# Nanobody swaps against a bacterial C_GCAxxG_C_C protein

The target is a bacterial protein of the C_GCAxxG_C_C family. The site is mostly helical, bringing together stretches from the chain's beginning, middle and end.

Target: MINHEEKAHELFKQGYNCAQSVFAAFCDVTGIDFETAIKLTSGFGAGMGGMRDTCGAVTGMFMVADMLYGYTDPQATAEKAAHYATIRKLAEQFREENQSLMCRDLLAFCKKAQQPMERTDAYYAERPCTRLVMDAARLLDNLIAERGLNK

Starting nanobody: QVQLQESGGGLVQAGGSLRLSCAASGTTSNIPYMGWYRQAPGKEREFVATISRGGSTVYADSVKGRFTISRDNAKNTVYLQMNSLKPEDTAVYYCAVERLRTGGVPRLETYWGQGTQVTVSS

Predicted complex (target, then binder):
Amino acid sequence: MINHEEKAHELFKQGYNCAQSVFAAFCDVTGIDFETAIKLTSGFGAGMGGMRDTCGAVTGMFMVADMLYGYTDPQATAEKAAHYATIRKLAEQFREENQSLMCRDLLAFCKKAQQPMERTDAYYAERPCTRLVMDAARLLDNLIAERGLNK
Amino acid sequence: QVQLQESGGGLVQAGGSLRLSCAASGTTSNIPYMGWYRQAPGKEREFVATISRGGSTVYADSVKGRFTISRDNAKNTVYLQMNSLKPEDTAVYYCAVERLRTGGVPRLETYWGQGTQVTVSS
Repeated sequence: MINHEEKAHELFKQGYNCAQSVFAAFCDVTGIDFETAIKLTSGFGAGMGGMRDTCGAVTGMFMVADMLYGYTDPQATAEKAAHYATIRKLAEQFREENQSLMCRDLLAFCKKAQQPMERTDAYYAERPCTRLVMDAARLLDNLIAERGLNK
Repeated sequence: QVQLQESGGGLVQAGGSLRLSCAASGTTSNIPYMGWYRQAPGKEREFVATISRGGSTVYADSVKGRFTISRDNAKNTVYLQMNSLKPEDTAVYYCAVERLRTGGVPRLETYWGQGTQVTVSS
């Protein structure tokens, strides 16, 4: 079984950054070839080039939504508003589950989780960061399922 | 235009099984998602399951473990295997596909089937 959550998890474990992992997990639906997907998103890791600003799982999620629902005409005001509303909805759902959109906050939460008793390489390497890419992928699939109800 | 034809509905006893099928025809290039929705009398239509072109699946909580969605990309056909059926599964089941338009503005477009009745008697 290769759900998008599992695909994003596998890509992240192979060493792709969070943005690459989320975006490229959805190549089957966006139609972007894998090499292009990972190159396009490469700068959004570590909160955009290491600045620890917006999390790469979040920006990768937005870029999938761009490919499926985005607007292109700069004069299409209604389409722009609808797309921004979709982006805000994804952002709020992610924030509700993870408490922030920002890499620095999410990393701080990971460090606090490291304070407890057990400190294994597998525990620290996987739990917080893999959850973020998996959550983003799940939220995207839920959005698509929900859009079928409204159409 | 995409045309959808559902089949496989009918009357079944509680605990039984049914397999729904839905074949897409017409302009069927680039169908990233196919899915099933249902509407019981007096209720709003609800999500049942979706499957992406690459096989990624999402299920409503009410059907997890009992229903399995699958698709055959070569035939542009989606299936819903429904096991351990309950009276509350009684509904008209609708096939839906999301087609991603390749010309102009790329955007998902949803197409619906006519629906097939599933009735689960106690």

Numbering is sequential along each chain, without an antibody scheme. Every swap is in the nanobody and is compared with the template, the best design so far. All structures and binding effects here, however plausible, are computed rather than measured.

## Round 1: P32Y

P32 in CDR1 rests against target V29. What happens with tyrosine there?

Prediction: Computed binding goes down sharply, with no reliable pose. The bulky ring may not fit, or the loop may need proline's rigidity.

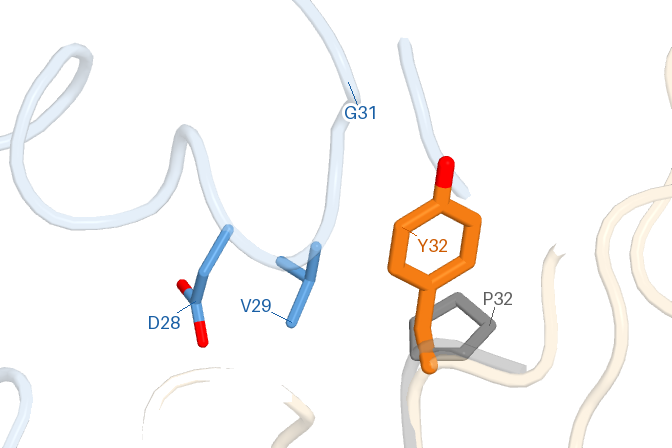
P32Y near target D28 and V29, with the old side chain gray, the new one orange and target residues blue. Only one of the repeated predictions is pictured each time, with dashes for its possible hydrogen bonds; the text follows the consensus of the predictions, so the two can differ.

## Round 2: G54Y

The backbone of G54 in CDR2 hydrogen-bonds to target D28. How does tyrosine fare?

Prediction: It comes out far behind, without a dependable placement. Glycine may allow a turn that larger residues resist.

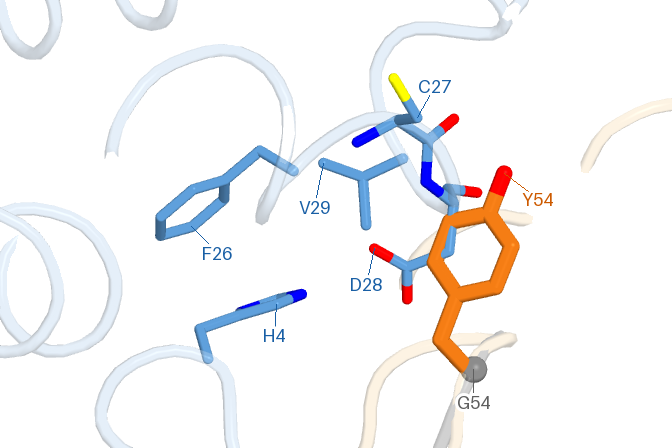
G54Y near target H4, D28 and V29.

## Round 3: S56T

S56 in CDR2 lies against target N3 and H4 and hydrogen-bonds to H4 and D141. What does an added methyl do?

Prediction: Computed binding drops steeply and the pose becomes uncertain. Threonine keeps the hydroxyl, but its branch may crowd these bonds.

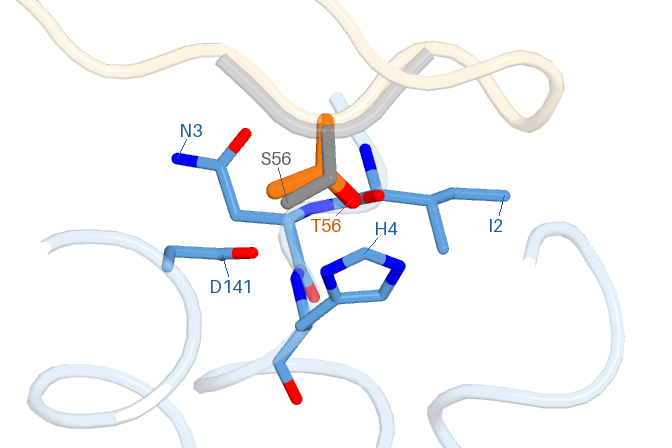
S56T near target N3, H4 and D141.

## Round 4: P32M/S52N/T57L/T110Q

P32 meets target V29, CDR2's S52 and T57 hydrogen-bond to target D28 and N3 respectively, and CDR3's T110 grazes target K151. What if all four change?

Prediction: The variant falls far behind, with no convincing complex. Several contacts are at stake, so no single swap can be blamed.

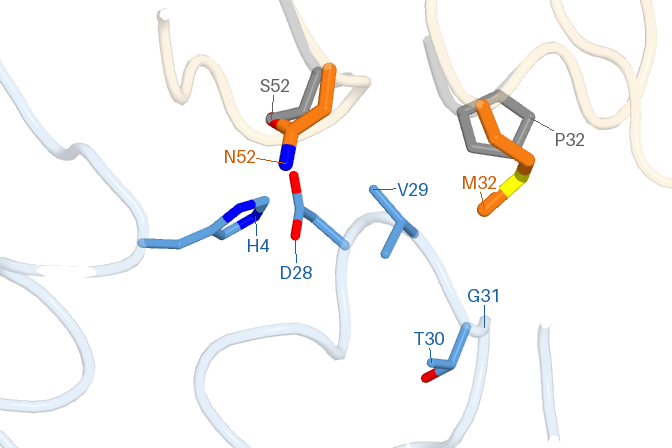
S52N and P32M near target D28 and V29.

## Round 5: P106M

P106 in CDR3 only brushes target M67, L68 and G70. How does flexible methionine compare?

Prediction: Computed binding goes down heavily, leaving no trustworthy pose. Such faint contacts do not explain this; proline may shape the loop.

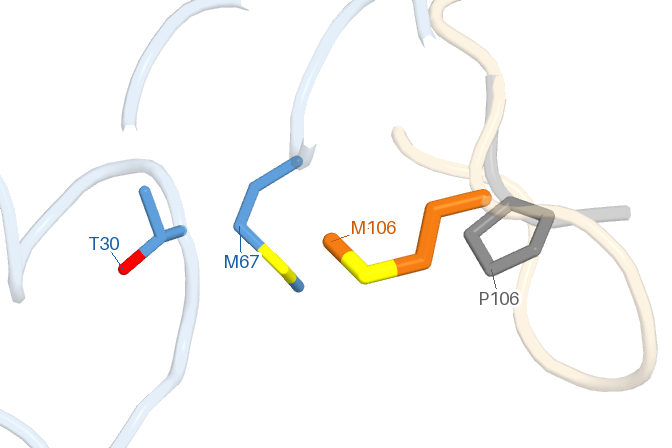
P106M near target T30 and M67.

## Round 6: T50N/S52A/R53K/R107S

In CDR2, T50 touches target A145, while S52 and R53 hydrogen-bond to target D28. CDR3's R107 skims target L68 and E79. What follows from swapping them?

Prediction: The design trails by a wide margin and docks unconvincingly. Losing the S52 hydroxyl is one possible cause among several.

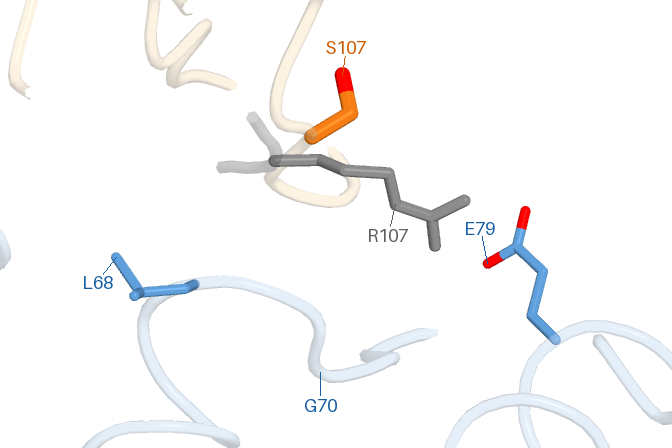
R107S near target L68, G70 and E79.

## Round 7: L108I

L108 in CDR3 nestles against target L68 and Y69, with a backbone-to-backbone hydrogen bond to L68. What does its isomer do?

Prediction: Computed binding falls a long way, and no clear pose emerges. Branching nearer the backbone may disturb both the packing and the bond.

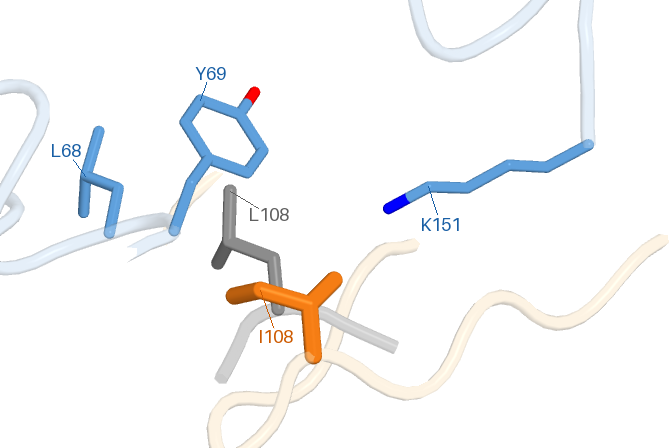
L108I near target L68 and Y69.

## Round 8: P32T/R53Q/T57P/E98D

P32 contacts target V29, R53 hydrogen-bonds to target D28's backbone, and T57 to target N3. CDR3's E98 grazes target I144 and G148. Where does this set land?

Prediction: Far behind, with an unreliable pose. Proline lacks a backbone NH and could upset the N3 bond, though the cause is not isolated.

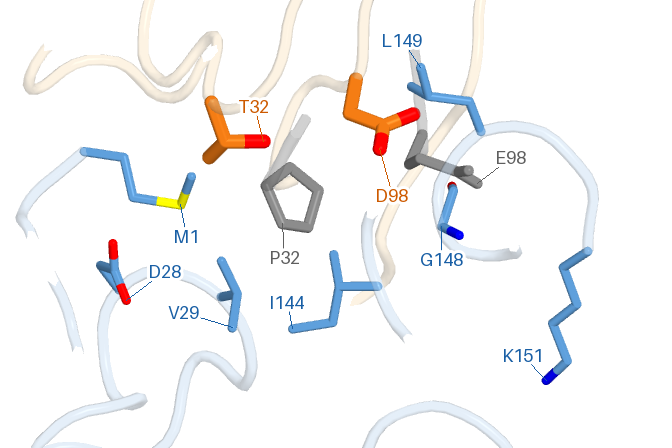
E98D and P32T near target V29, I144 and G148.

## Round 9: L100R

L100 in CDR3 lightly touches target V29, T30 and M67. What does arginine bring?

Prediction: Computed binding goes up, and this becomes the template. R100 hydrogen-bonds to the backbones of target V29 and M67, although T50 loses its contact with target A145. Arginine's long reach and hydrogen-bond donors probably suit these carbonyls, which leucine's side chain cannot bond to.

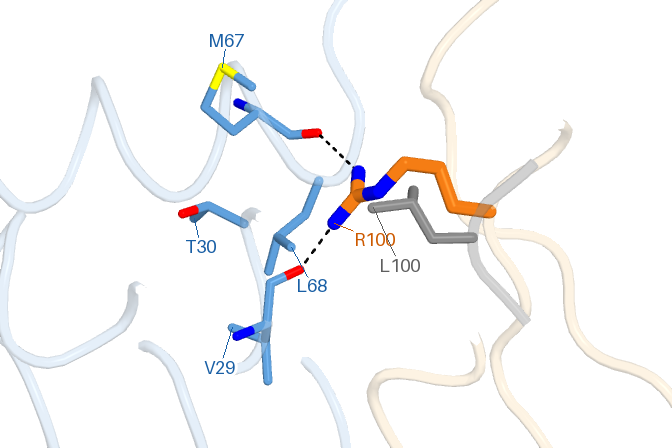
L100R near target V29, T30 and M67.

## Round 10: P32A/G54R/R100N/R107Q

P32 sits on target V29, G54 bonds to target D28, R100 bonds to target V29 and M67, and R107 now leans on target Y69. What is the combined effect?

Prediction: Computed binding plunges, with no credible pose. Asparagine may be too short to replace R100, but the other swaps could equally be responsible.

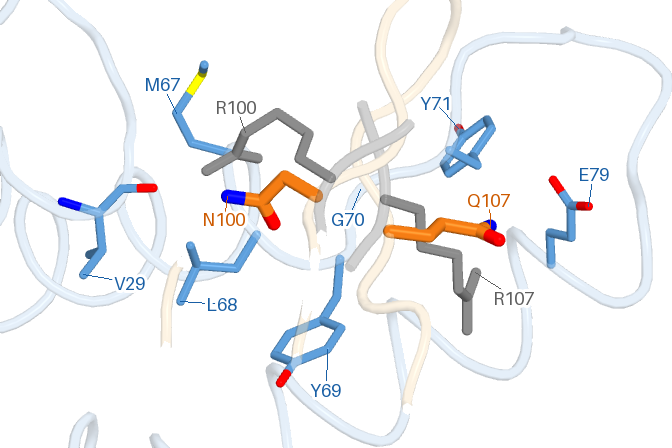
R100N and R107Q near target V29, M67 and Y69.

## Round 11: G54F/V58T/R100L/R107K

G54 bonds to target D28 and CDR2's V58 rests on target D141, while R100 holds the target backbone and R107 meets target Y69. How do these swaps fare together?

Prediction: They come out far behind, without a settled placement. Leucine gives up R100's hydrogen bonds, but the damage cannot be apportioned.

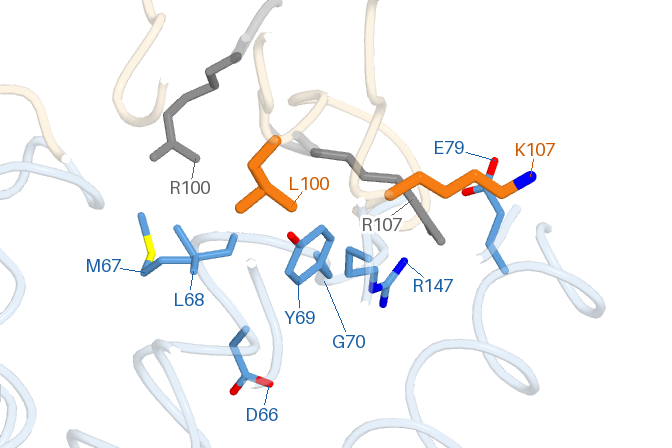
R100L and R107K near target M67, L68 and Y69.

## Round 12: Y33W

Y33 in CDR1 lies against target V29 and I144 and hydrogen-bonds to target D141. What about a larger ring?

Prediction: Computed binding goes down sharply and the docking is doubtful. Tryptophan lacks the hydroxyl and may overfill the space.

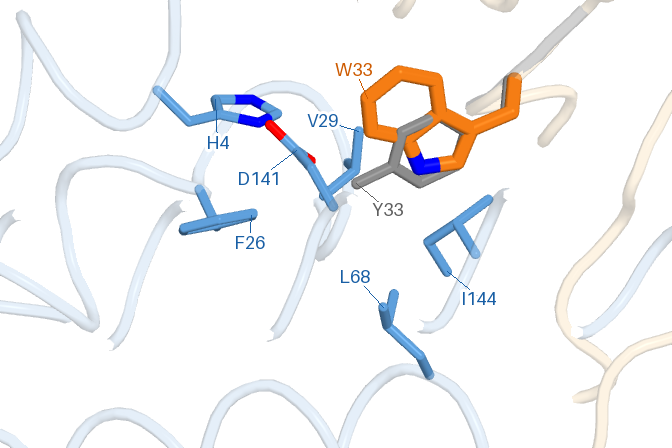
Y33W near target V29, D141 and I144.

## Round 13: S56G

S56 touches target N3 and hydrogen-bonds to target H4 and D141. What happens without its side chain?

Prediction: The variant lags far behind, with no dependable pose. Together with S56T, this suggests the spot needs both a hydroxyl and small size.

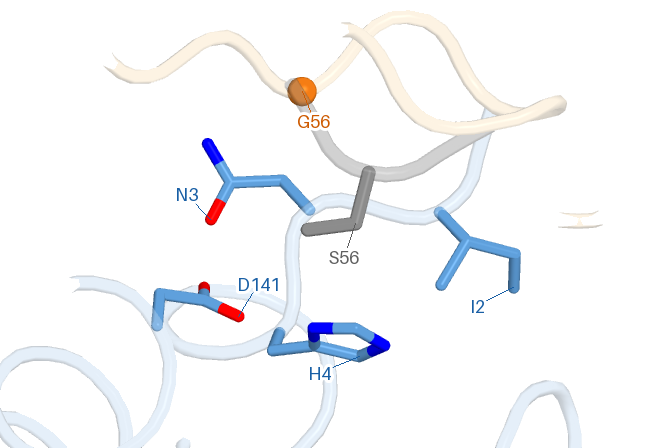
S56G near target N3, H4 and D141.

## Round 14: E98F

E98 makes only glancing contact with target Y69, I144 and G148. How does an aromatic ring compare with the acid?

Prediction: It comes out ahead and joins the template. F98 presses against target I144 and R147, probably covering this largely nonpolar helical surface better than a carboxylate can.

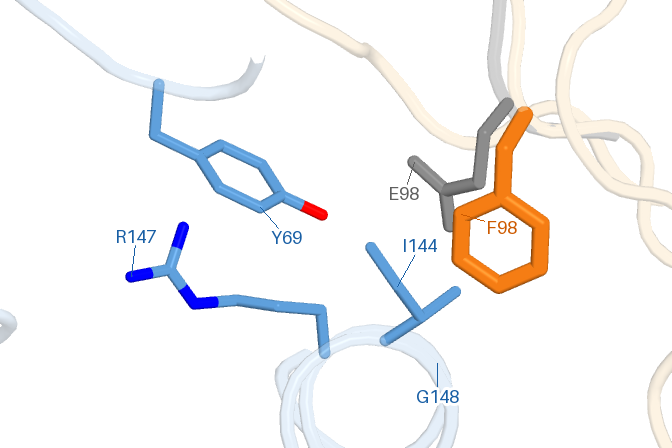
E98F near target I144, R147 and G148.

## Round 15: T57I/V105P/R107K/T110V

T57 hydrogen-bonds to target N3 through both backbone and side chain. In CDR3, V105 brushes target G70 and E79, R107 rests on target Y69, and T110 grazes target R147. What do these swaps yield?

Prediction: Computed binding goes up, and all four are carried forward. I57 keeps only the backbone bond, K107 stays on Y69, and P105 and V110 remain peripheral. R53 loses its bond to target D28's backbone. These contacts do not explain the gain; proline might stiffen CDR3, but no swap is tested alone.

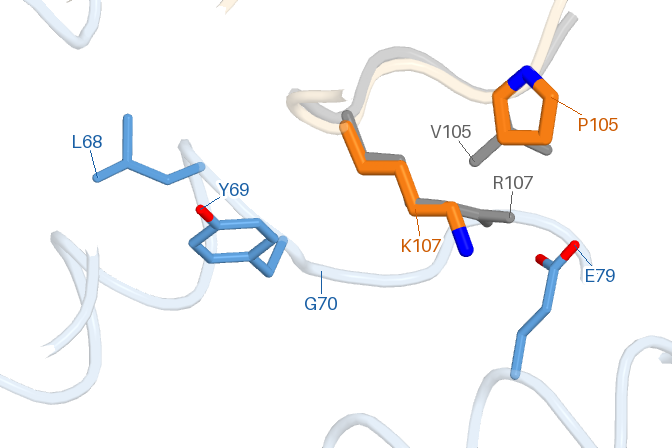
R107K and V105P near target Y69, G70 and E79.

## Round 16: S52H/G55T/P105R/L108W

S52 bonds to target D28, and CDR2's G55 skims that residue and the target's N-terminus. P105 grazes target E79, and L108 sits on target L68 and Y69. What do larger residues do?

Prediction: The design ends up far behind, lacking a convincing pose. Crowding at 52 or 108 is plausible, though unproven.

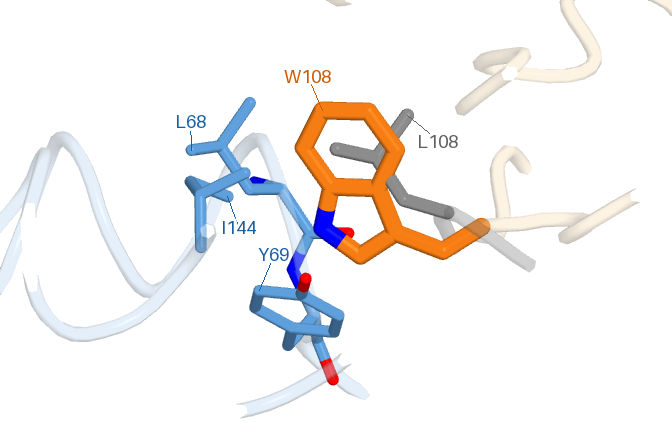
L108W near target L68, Y69 and I144.

## Round 17: G54F

G54 still hydrogen-bonds to target D28 through its backbone. What does phenylalanine do on its own?

Prediction: Computed binding drops steeply, with no reliable pose. As with tyrosine, the turn may not accommodate a large side chain.

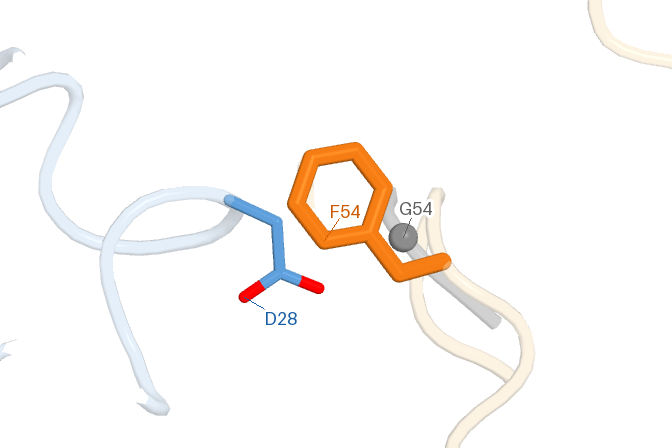
G54F near target D28.

## The overall best design

The round 15 template carries T57I/E98F/L100R/V105P/R107K/T110V. It comes out far ahead of the start in the prediction, with a confidently modelled interface.

Final nanobody: QVQLQESGGGLVQAGGSLRLSCAASGTTSNIPYMGWYRQAPGKEREFVATISRGGSIVYADSVKGRFTISRDNAKNTVYLQMNSLKPEDTAVYYCAVFRRRTGGPPKLEVYWGQGTQVTVSS

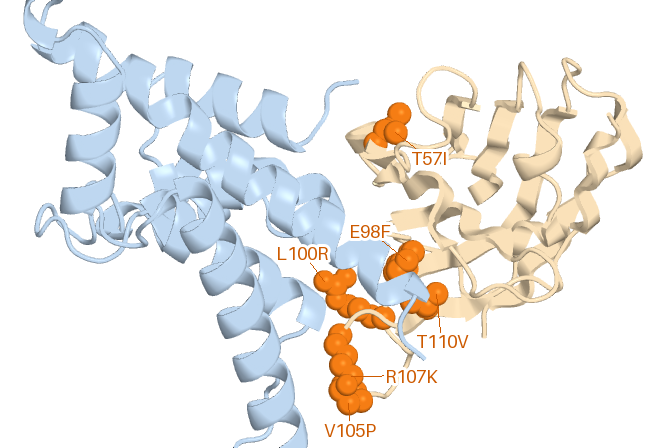
The final complex, with the target pale blue, the nanobody pale orange and side chains that differ from the start as orange spheres.

## What this target wants

The predictions favor small CDR2 residues against the target's polar patch: S52 and G54 for target D28, and S56 for target H4 and D141. Position 57 can bond to target N3 through its backbone alone. In CDR1, they favor P32 and Y33 on target V29, with the tyrosine hydroxyl reaching target D141.

In CDR3, they favor an aromatic ring at 98 against target I144 and R147, and a long hydrogen-bond donor at 100, where arginine finally bonds only to target M67's backbone. Leucine at 108 suits target L68 and Y69. Framework Y37, F47 and W112, never varied, cover the target's A145 to L149 stretch.

The predictions disfavor rings at 54, tyrosine at 32, methionine at 106, and even the conservative-looking S56T, Y33W and L108I. The single swaps that raise computed binding both turn a glancing contact into a substantial one.